# Antibody mutations against a gamma-butyrobetaine hydroxylase-like domain

The target is a gamma-butyrobetaine hydroxylase-like N-terminal domain-containing protein from Planctomycetota.

Target sequence (residues named without a prefix): MSDCRPLAIRRCRDGGIEIDWSDGTQSVYSPQFLRDACPCATCREKRTVPTETNPLQVLQPSDVVEMAVSAMEPVGQYAYKIFFSDGHDSGIYTLEYLHELG

Starting antibody Fv (heavy chain H:, light chain L:, each numbered sequentially): VH: EVQLVESGGGLVKPGGSLKLSCAASGFTVSKRRMSWVRQSPEKRLEWVAEVRAKTDKTYYPDTLTGRFTISRDNAKNTLYLEMTSLRSEDTAMYYCASFILLEEYWGQGTLVTVSA VL: DIVMTQSPSSLAVSVGEKVTMSCRSSQSLLWLGKNKNNLAWFQQKPGQSPKMLIYWASKRLSGVPDRFTGSGSGTDFTLTISSVQAEDLAVYYCKQDDVDETFGGGTKLEIK

Predicted starting complex, target first:
């Protein structure tokens, strides 16, 4: 019984990541997708509460932040803590979760 | 059996255009990151275009932005490189390639010569 | 952008001699997680497409002879051929894939 393991993790020009898996599959994650899928308690809570949107509000240039993965740090043998360009660093992504997301 | 077969190279004058093709068999081009890599007469290898797996996001070196366009046709399982405003320094062997660790694929290349 | 610099640009040796060639990157290629480097070595024999020899800086691909050894970490990497053979006539490239992909300029190995 073999566990699915990353053979390579690389950064993409869009600020996301790409993973080559031991089962022969390749997963690509945009930075915003990973950020939206953050498994920390705060982010899970935000996903269950609808975001209020004002369609008449005009975004200012400073309100547009290009999301990027800024760093990854292993947590044990089976997870990574992922750091984002918005300063968010609370998410611990298991390898299983990353494989399922991909 | 995996194969990548490039075509569309040839002799073109400076300022001209070419569209290269790369027919793939043995795998699905939309499921892997696909790249064009060129090799100059001096044997320097240079990545020139990339399209990501599963998405249509494309990337280019800053020096080539605006002149080269990578695309793929999933129905034909074929990758393309459209080159415009060609210069003599674009003379090279152009390879279609896909890089998954332990499963890298290269075509045999198609020669582009830009000469007056 | 990560710049890869290889040296020497060419060298010629006799069969049985040891060769060492180097590759330096403009920034660290250590994988996010500190265990592996996103650096590969490729061999291109005359008339052929490039083929990978080594990945993670030091791991030989299946079927690559033991005489090929990759070493180094971070920004400085070395490919060593312990006893060169006639079929080793090729251009050797390093490639990083930490952020996109960049090749070094190549080292041409000639056999005297």
């Amino acid at each position: 019984m073999s566990d699915c393991r990353p053979l390579a993790i690389r950064r993409c020009r869009d600020g996301g990541i790409e993973i080559d898996w031991s089962d022969g599959t390749q997963s690509v994650y945009s930075p915003q997708f990973l950020r939206d899928a953050c498994p920390c308690a705060t982010c899970r809570e935000k996903r269950t509460v609808p975001t209020e949107t004002n369609p008449l509000q005009v975004l200012q240039p400073s309100d547009v932040v290009e999301m990027a993965v800024s760093a990854m740090e292993p947590v044990g043998q089976y997870a990574y803590k992922i750091f984002f360009s918005d300063g968010h660093d609370s998410g611990i992504y298991t390898l299983e979760y990353l494989h399922e997301l991909g | 059996e995996v194969q990548l077969v490039e075509s569309g190279g040839g002799l073109v004058k400076p300022g001209g255009s070419l569209k290269l093709s790369c027919a793939a068999s043995g795998f699905t081009v939309s499921k892997r990151r696909m790249s064009w890599v060129r090799q100059s007469p001096e044997k320097r290898l240079e990545w020139v275009a990339e399209v990501r797996a599963k998405t249509d996001k494309t990337y280019y070196p800053d020096t080539l932005t605006g002149r080269f366009t990578i695309s793929r046709d999933n129905a034909k399982n074929t990758l393309y490189l459209e080159m415009t405003s060609l210069r003599s320094e674009d003379t090279a062997m152009y390879y279609c390639a896909s890089f998954i660790l332990l499963e890298e694929y290269w075509g045999q290349g198609t020669l582009v010569t830009v000469s007056a | 952008d990560i710049v890869m610099t290889q040296s020497p640009s060419s060298l010629a040796v006799s069969v049985g001699e040891k060769v060492t060639m180097s590759c330096r990157s403009s920034q660290s290629l250590l994988w996010l997680g500190k265990n592996k480097n996103n650096l590969a070595w490729f061999q291109q024999k005359p008339g052929q497409s490039p083929k990978m020899l080594i990945y993670w800086a030091s791991k030989r691909l299946s079927g690559v002879p033991d005489r090929f050894t990759g070493s180094g970490s971070g920004t400085d990497f070395t490919l060593t051929i312990s006893s060169v053979q006639a079929e080793d006539l090729a251009v050797y490239y390093c490639k990083q894939d930490d952020v996109d992909e960049t090749f070094g300029g190549g080292t041409k190995l000639e056999i005297k």

Every structure and outcome described here is a model's prediction, not an experimental measurement.

## Round 1: H:Y59Q and L:D98Q

What happens when H:Y59Q in CDR-H2 joins L:D98Q in CDR-L3?

Prediction: Affinity is lower than for the starting design, which is kept. There, H:Y59 rests against target R13, and L:D98 holds R11 through a salt bridge and a backbone hydrogen bond. Glutamine offers neither a ring nor a charge to these arginines. The variant cannot be placed reliably, so either loss could matter.

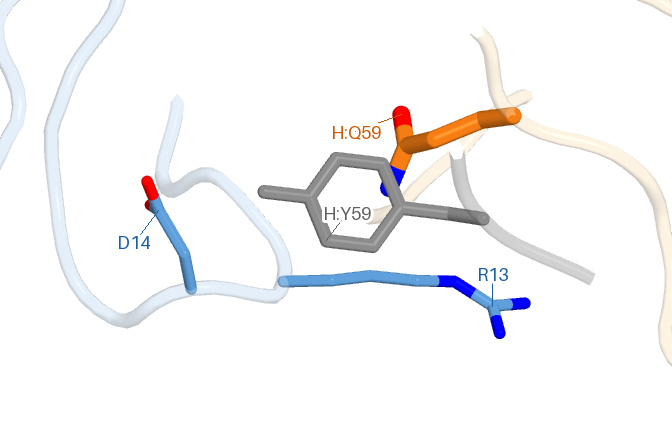
H:Y59Q near target R13 and D14, with the old side chain gray, the new one orange and target residues blue. Here and below, any dashes link polar atoms that lie close in one sampled model; the text follows the consensus of the predictions, so the two can differ.

## Round 2: H:R33E

What does the charge reversal H:R33E do in CDR-H1?

Prediction: It weakens binding and is dropped. H:R33 lies against target R10 and E18, forms a salt bridge with E18, and hydrogen-bonds to Q26 through its backbone. Glutamate might suit the positive R10, but would repel E18. The new pose is uncertain, though the result suggests that pairing with E18 matters more.

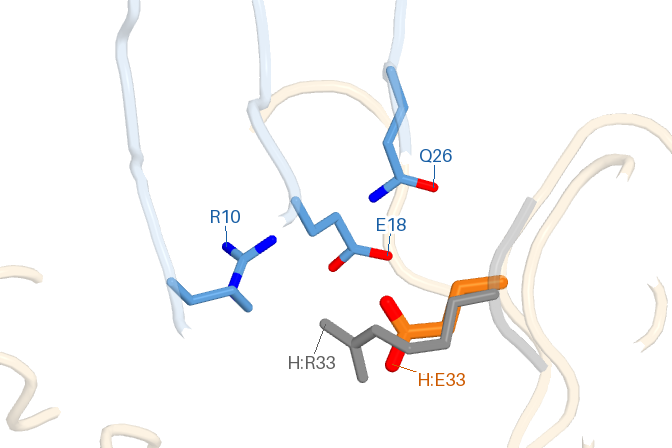
H:R33E with target R10, E18 and Q26, the variant laid onto the earlier design's pose.

## Round 3: H:L102Q and L:D98V

How does the antibody respond to H:L102Q in CDR-H3 together with L:D98V?

Prediction: The variant is a poorer binder, so the starting design stays. H:L102 only grazes target L7, and glutamine makes that spot more polar. Valine at L:98 cannot form the salt bridge with R11. That seems the greater loss, but no dependable pose emerges to check it.

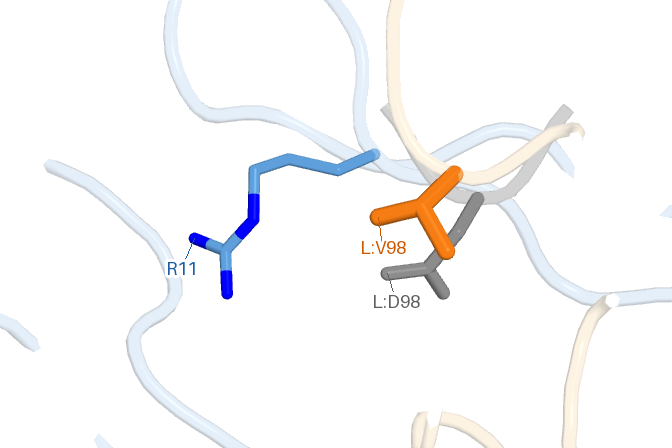
L:D98V beside target R11.

## Round 4: H:R32I and H:F99T

What follows from H:R32I in CDR-H1 and H:F99T in CDR-H3?

Prediction: Affinity increases, and the pair is carried forward. Both original residues merely brush target Q26. Now H:I32 sits against it, and the backbone of H:T99 hydrogen-bonds to it. H:L101 gains contact with S22 and G24, while H:I100 leaves D20 and Q26, and H:R52 leaves C12. Smaller side chains may let the loops settle around Q26, though neither mutation can be credited alone.

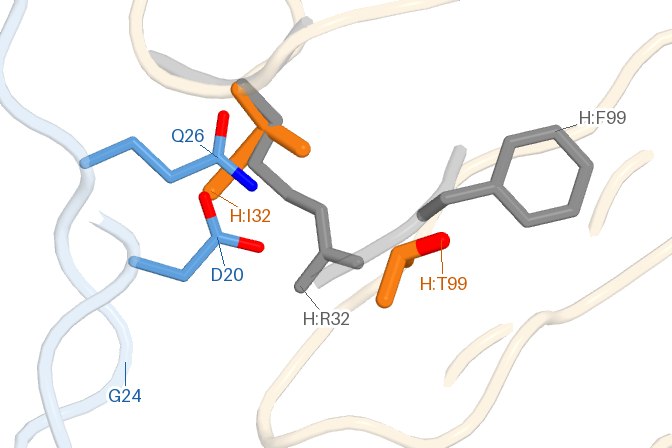
H:F99T and H:R32I with target D20, G24 and Q26, the old binder laid onto the new pose.

## Round 5: H:R33Q

What is the effect of a neutral replacement, H:R33Q?

Prediction: Affinity falls far below that of the best design so far, and the mutation is discarded. Glutamine avoids the like charge of target R10 but gives up the salt bridge with E18. No trustworthy pose is found. Together with round 2, this suggests that H:33 needs a long, positive side chain.

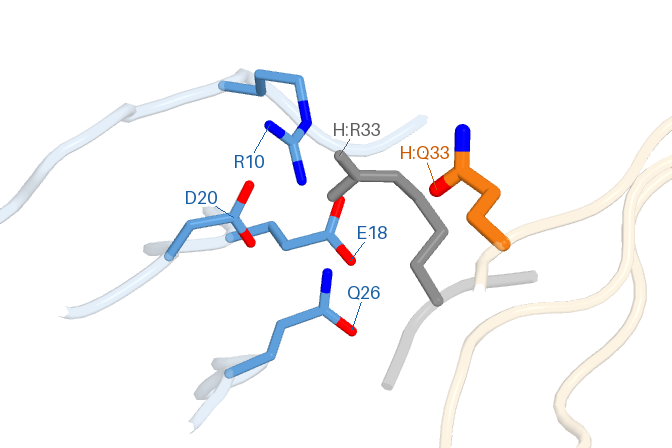
H:R33Q among target R10, E18, D20 and Q26.

## Round 6: H:I32H and H:K57H

How do the histidines of H:I32H and H:K57H fare?

Prediction: They weaken binding and are not kept. H:H32 preserves the contact with target Q26 and adds a hydrogen bond to the G24 backbone. In CDR-H2, however, H:K57 loses its salt bridge with D14, and the shorter, mostly neutral histidine finds no lasting partner. The lost charge pair may outweigh the new bond.

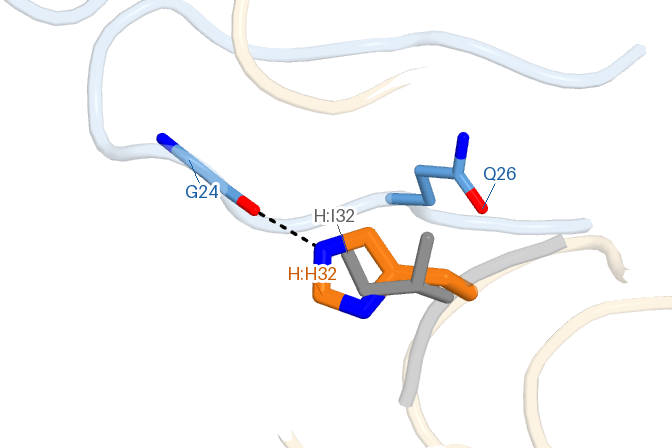
H:I32H next to target G24 and Q26.

## Round 7: H:L101F and L:D97N

What comes of combining H:L101F in CDR-H3 with L:D97N in CDR-L3?

Prediction: The result is a much poorer binder, and the round 4 design stands. H:L101 fits against target L7, S22 and G24, where a rigid ring may be too bulky. L:D97 touches R10 and hydrogen-bonds to it through the backbone, and asparagine removes a negative charge beside that arginine. With the pose unresolved, both explanations remain tentative.

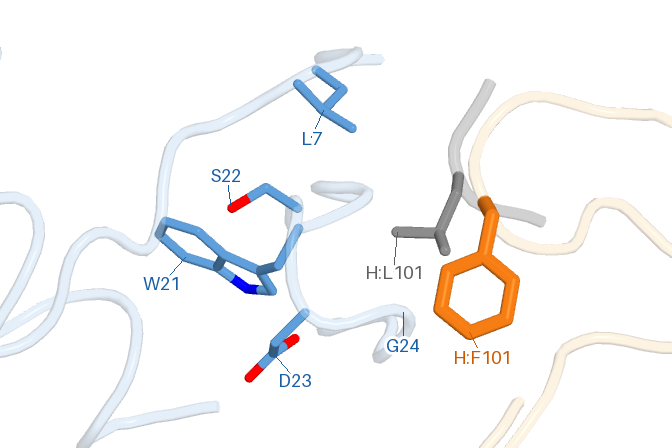
H:L101F with target L7, W21, S22, D23 and G24.

## Round 8: H:Y59W and L:W56F

Where do the aromatic swaps H:Y59W and, in CDR-L2, L:W56F lead?

Prediction: Affinity is higher, making this the best design so far. The broader ring of H:W59 covers target D14 as well as R13. L:F56 touches A8, giving up tryptophan's contact with L7 and its hydrogen bond to that backbone. H:R52 gains C12 and V28, while H:L101 loses L7. The added contact around H:59 and H:52 may explain the gain.

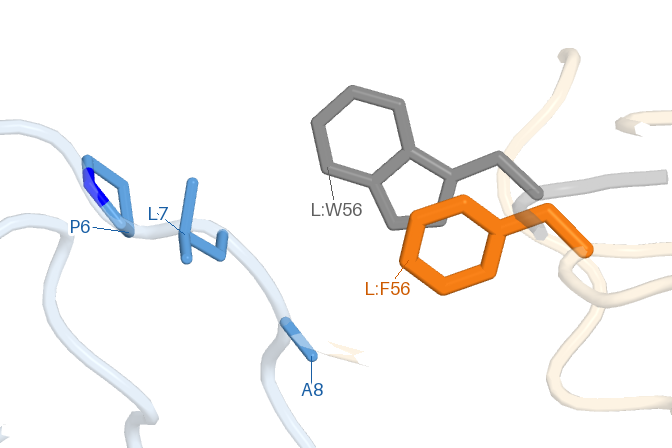
L:W56F near target P6, L7 and A8.

## Round 9: H:I32Y and L:D98R

What do H:I32Y and L:D98R do together?

Prediction: Affinity decreases sharply, and both are set aside. Tyrosine may crowd the spot where H:I32 meets target Q26. Arginine at L:98 replaces the salt-bridge partner of R11 with a like charge. Either could disrupt the interface, but the modelled complex is too uncertain to show which.

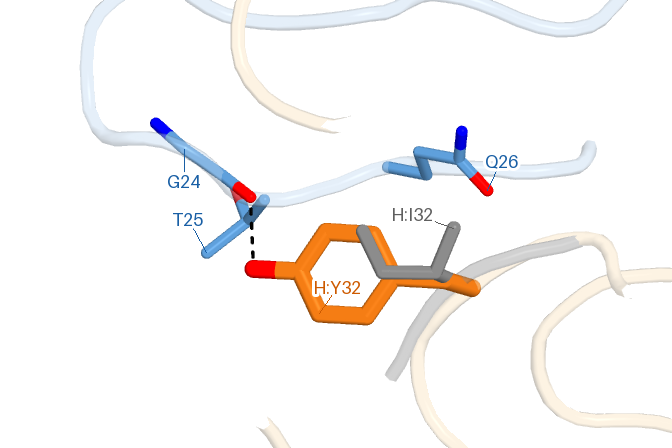
H:I32Y alongside target G24, T25 and Q26.

## Round 10: H:W59Y and L:W31M

What if the reversion H:W59Y accompanies L:W31M in CDR-L1?

Prediction: The pair strengthens binding and is carried forward. L:W31 spans target I9, R10, R11, A71 and M72, whereas L:M31 touches A8 and I9. Neighboring L:L32 gains R11 and A71, so the slimmer, flexible methionine may make room for it. H:Y59 only skims R13 and D14, and H:R52 loses C12. These contacts do not fully explain the improvement.

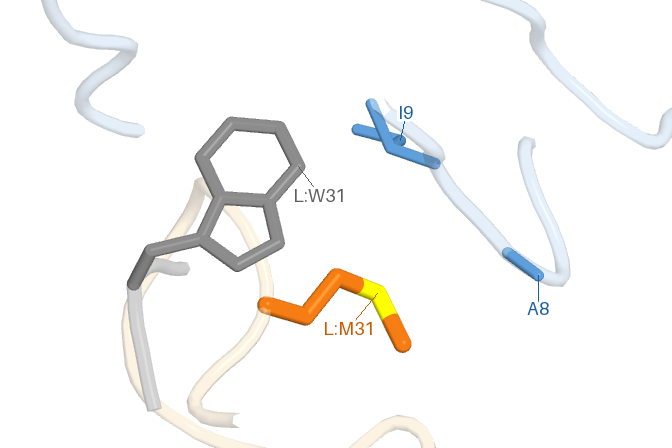
L:W31M with target A8 and I9, the old binder laid onto the new pose.

## Round 11: L:F56W and L:D98L

How does L:F56W combined with L:D98L compare with the best design so far?

Prediction: Affinity is about the same, so the round 10 design stays. L:W56 trades target A8 for contact with L7 and a hydrogen bond to its backbone. L:L98 keeps the backbone bond with R11 but loses the salt bridge. Elsewhere, H:R33 pairs with D20, and H:E50 pairs with R10 while nearing the like-charged E18. Light-chain contacts with I9 and R10 are lost. Gains and losses may cancel.

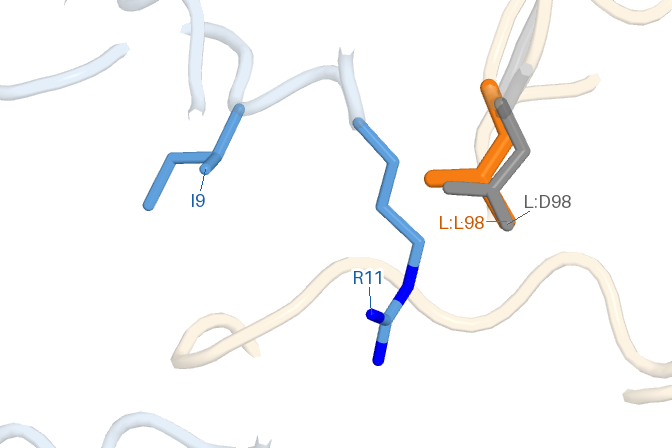
L:D98L near target I9 and R11.

## Round 12: L:F56W

What does L:F56W do by itself?

Prediction: It gives a better binder and is kept. Tryptophan again leaves target A8 to lie against L7 and hydrogen-bond to its backbone, a bond that phenylalanine's ring cannot donate. This appears to outweigh L:M31 losing I9 and H:E50 approaching E18. The result also implies that L:D98L offset this benefit in round 11, and that L:W56F was probably not the helpful mutation in round 8.

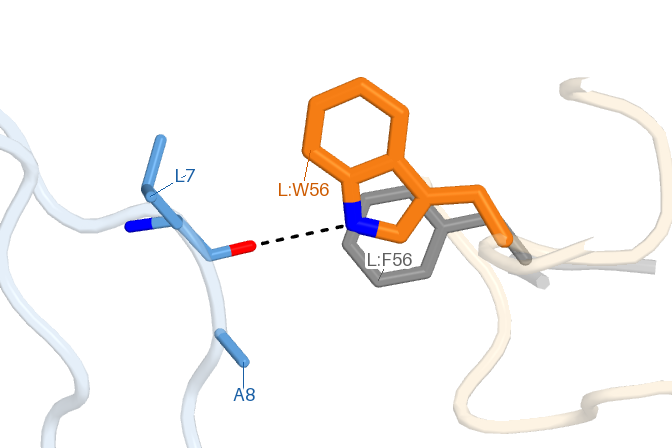
L:F56W beside target L7 and A8.

## Round 13: H:A53P

What changes with H:A53P in CDR-H2?

Prediction: Affinity is essentially unchanged, and alanine stays. H:A53 touches target Q26, and proline keeps that contact while reaching V28. The loop seems to accept the rigid ring, but the extra contact brings no clear benefit.

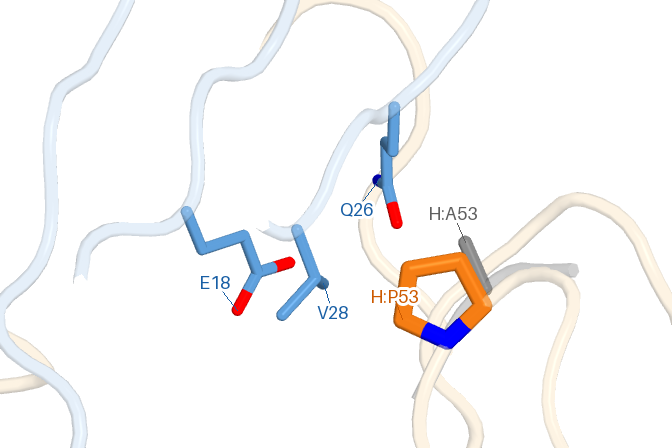
H:A53P with target E18, Q26 and V28.

## Round 14: H:R52Q and H:E103I

What is the outcome of H:R52Q in CDR-H2 with H:E103I in CDR-H3?

Prediction: The variant binds about as well as the best design so far and is not adopted. H:Q52 still touches target V28 but loses arginine's contact and salt bridge with E18, and H:A53 slips off Q26. Neither residue at H:103 makes lasting contact with the target. H:R52 may therefore be a less important partner for E18 than H:R33.

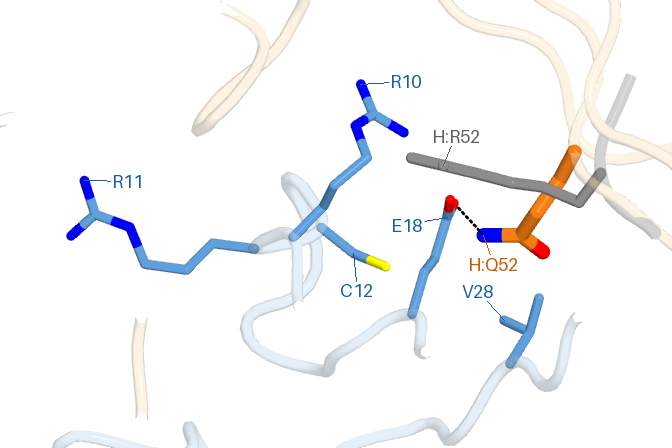
H:R52Q near target R10, R11, C12, E18 and V28.

## Round 15: H:A53P and L:D100H

What happens when H:A53P is paired with L:D100H in CDR-L3?

Prediction: Affinity is lower, and the pair is dropped. Proline again touches target Q26 and V28. L:H100 stays against R13, but a hydrogen bond replaces aspartate's salt bridge. R13 also loses its salt bridge with H:D62 and its bond to the H:Y60 backbone. L:D98 gains a bond to the R11 backbone, and H:E50 moves away from E18, apparently without compensating. Since H:A53P alone is neutral, L:D100H is the likely cause.

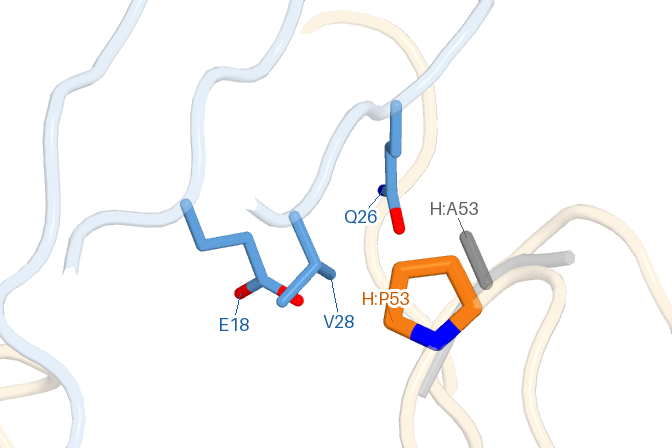
H:A53P among target E18, Q26 and V28.

## The final design

The round 12 design is the best overall. It differs from the start by H:R32I, H:F99T and L:W31M. Its predicted affinity is far higher, and its interface is modelled with confidence.

Final sequence: VH: EVQLVESGGGLVKPGGSLKLSCAASGFTVSKIRMSWVRQSPEKRLEWVAEVRAKTDKTYYPDTLTGRFTISRDNAKNTLYLEMTSLRSEDTAMYYCASTILLEEYWGQGTLVTVSA VL: DIVMTQSPSSLAVSVGEKVTMSCRSSQSLLMLGKNKNNLAWFQQKPGQSPKMLIYWASKRLSGVPDRFTGSGSGTDFTLTISSVQAEDLAVYYCKQDDVDETFGGGTKLEIK

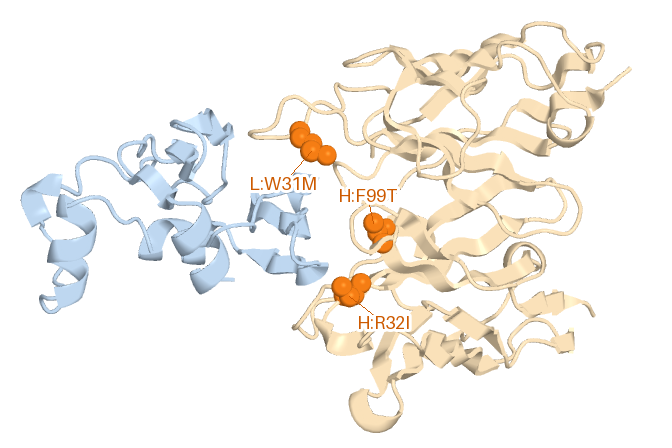
The whole final complex, with the target pale blue, the binder pale orange and side chains that differ from the start as orange spheres.

## What does this target want from a binder?

The predictions favor charge pairing. Acidic CDR-L3 residues meet the target's arginines: L:D97 at R10, L:D98 at R11, and L:D100 at R13, aided by framework H:D62. Arginine at H:33 pairs with target E18 and D20.

Around these, the predictions favor tryptophan at L:56 for target L7 and its backbone. They also favor moderately sized side chains, though each was tested only in a paired change: H:I32 and H:T99 at Q26, H:L101 at S22 and G24, and L:M31 at A8, leaving L:L32 to cover R11, A71 and M72. H:52, H:53 and H:103 appear more tolerant.

The predictions argue most clearly against removing the positive charge at H:33. They also discourage replacing the CDR-L3 aspartates and, less certainly, losing H:K57 or putting large rings at H:32 or H:101.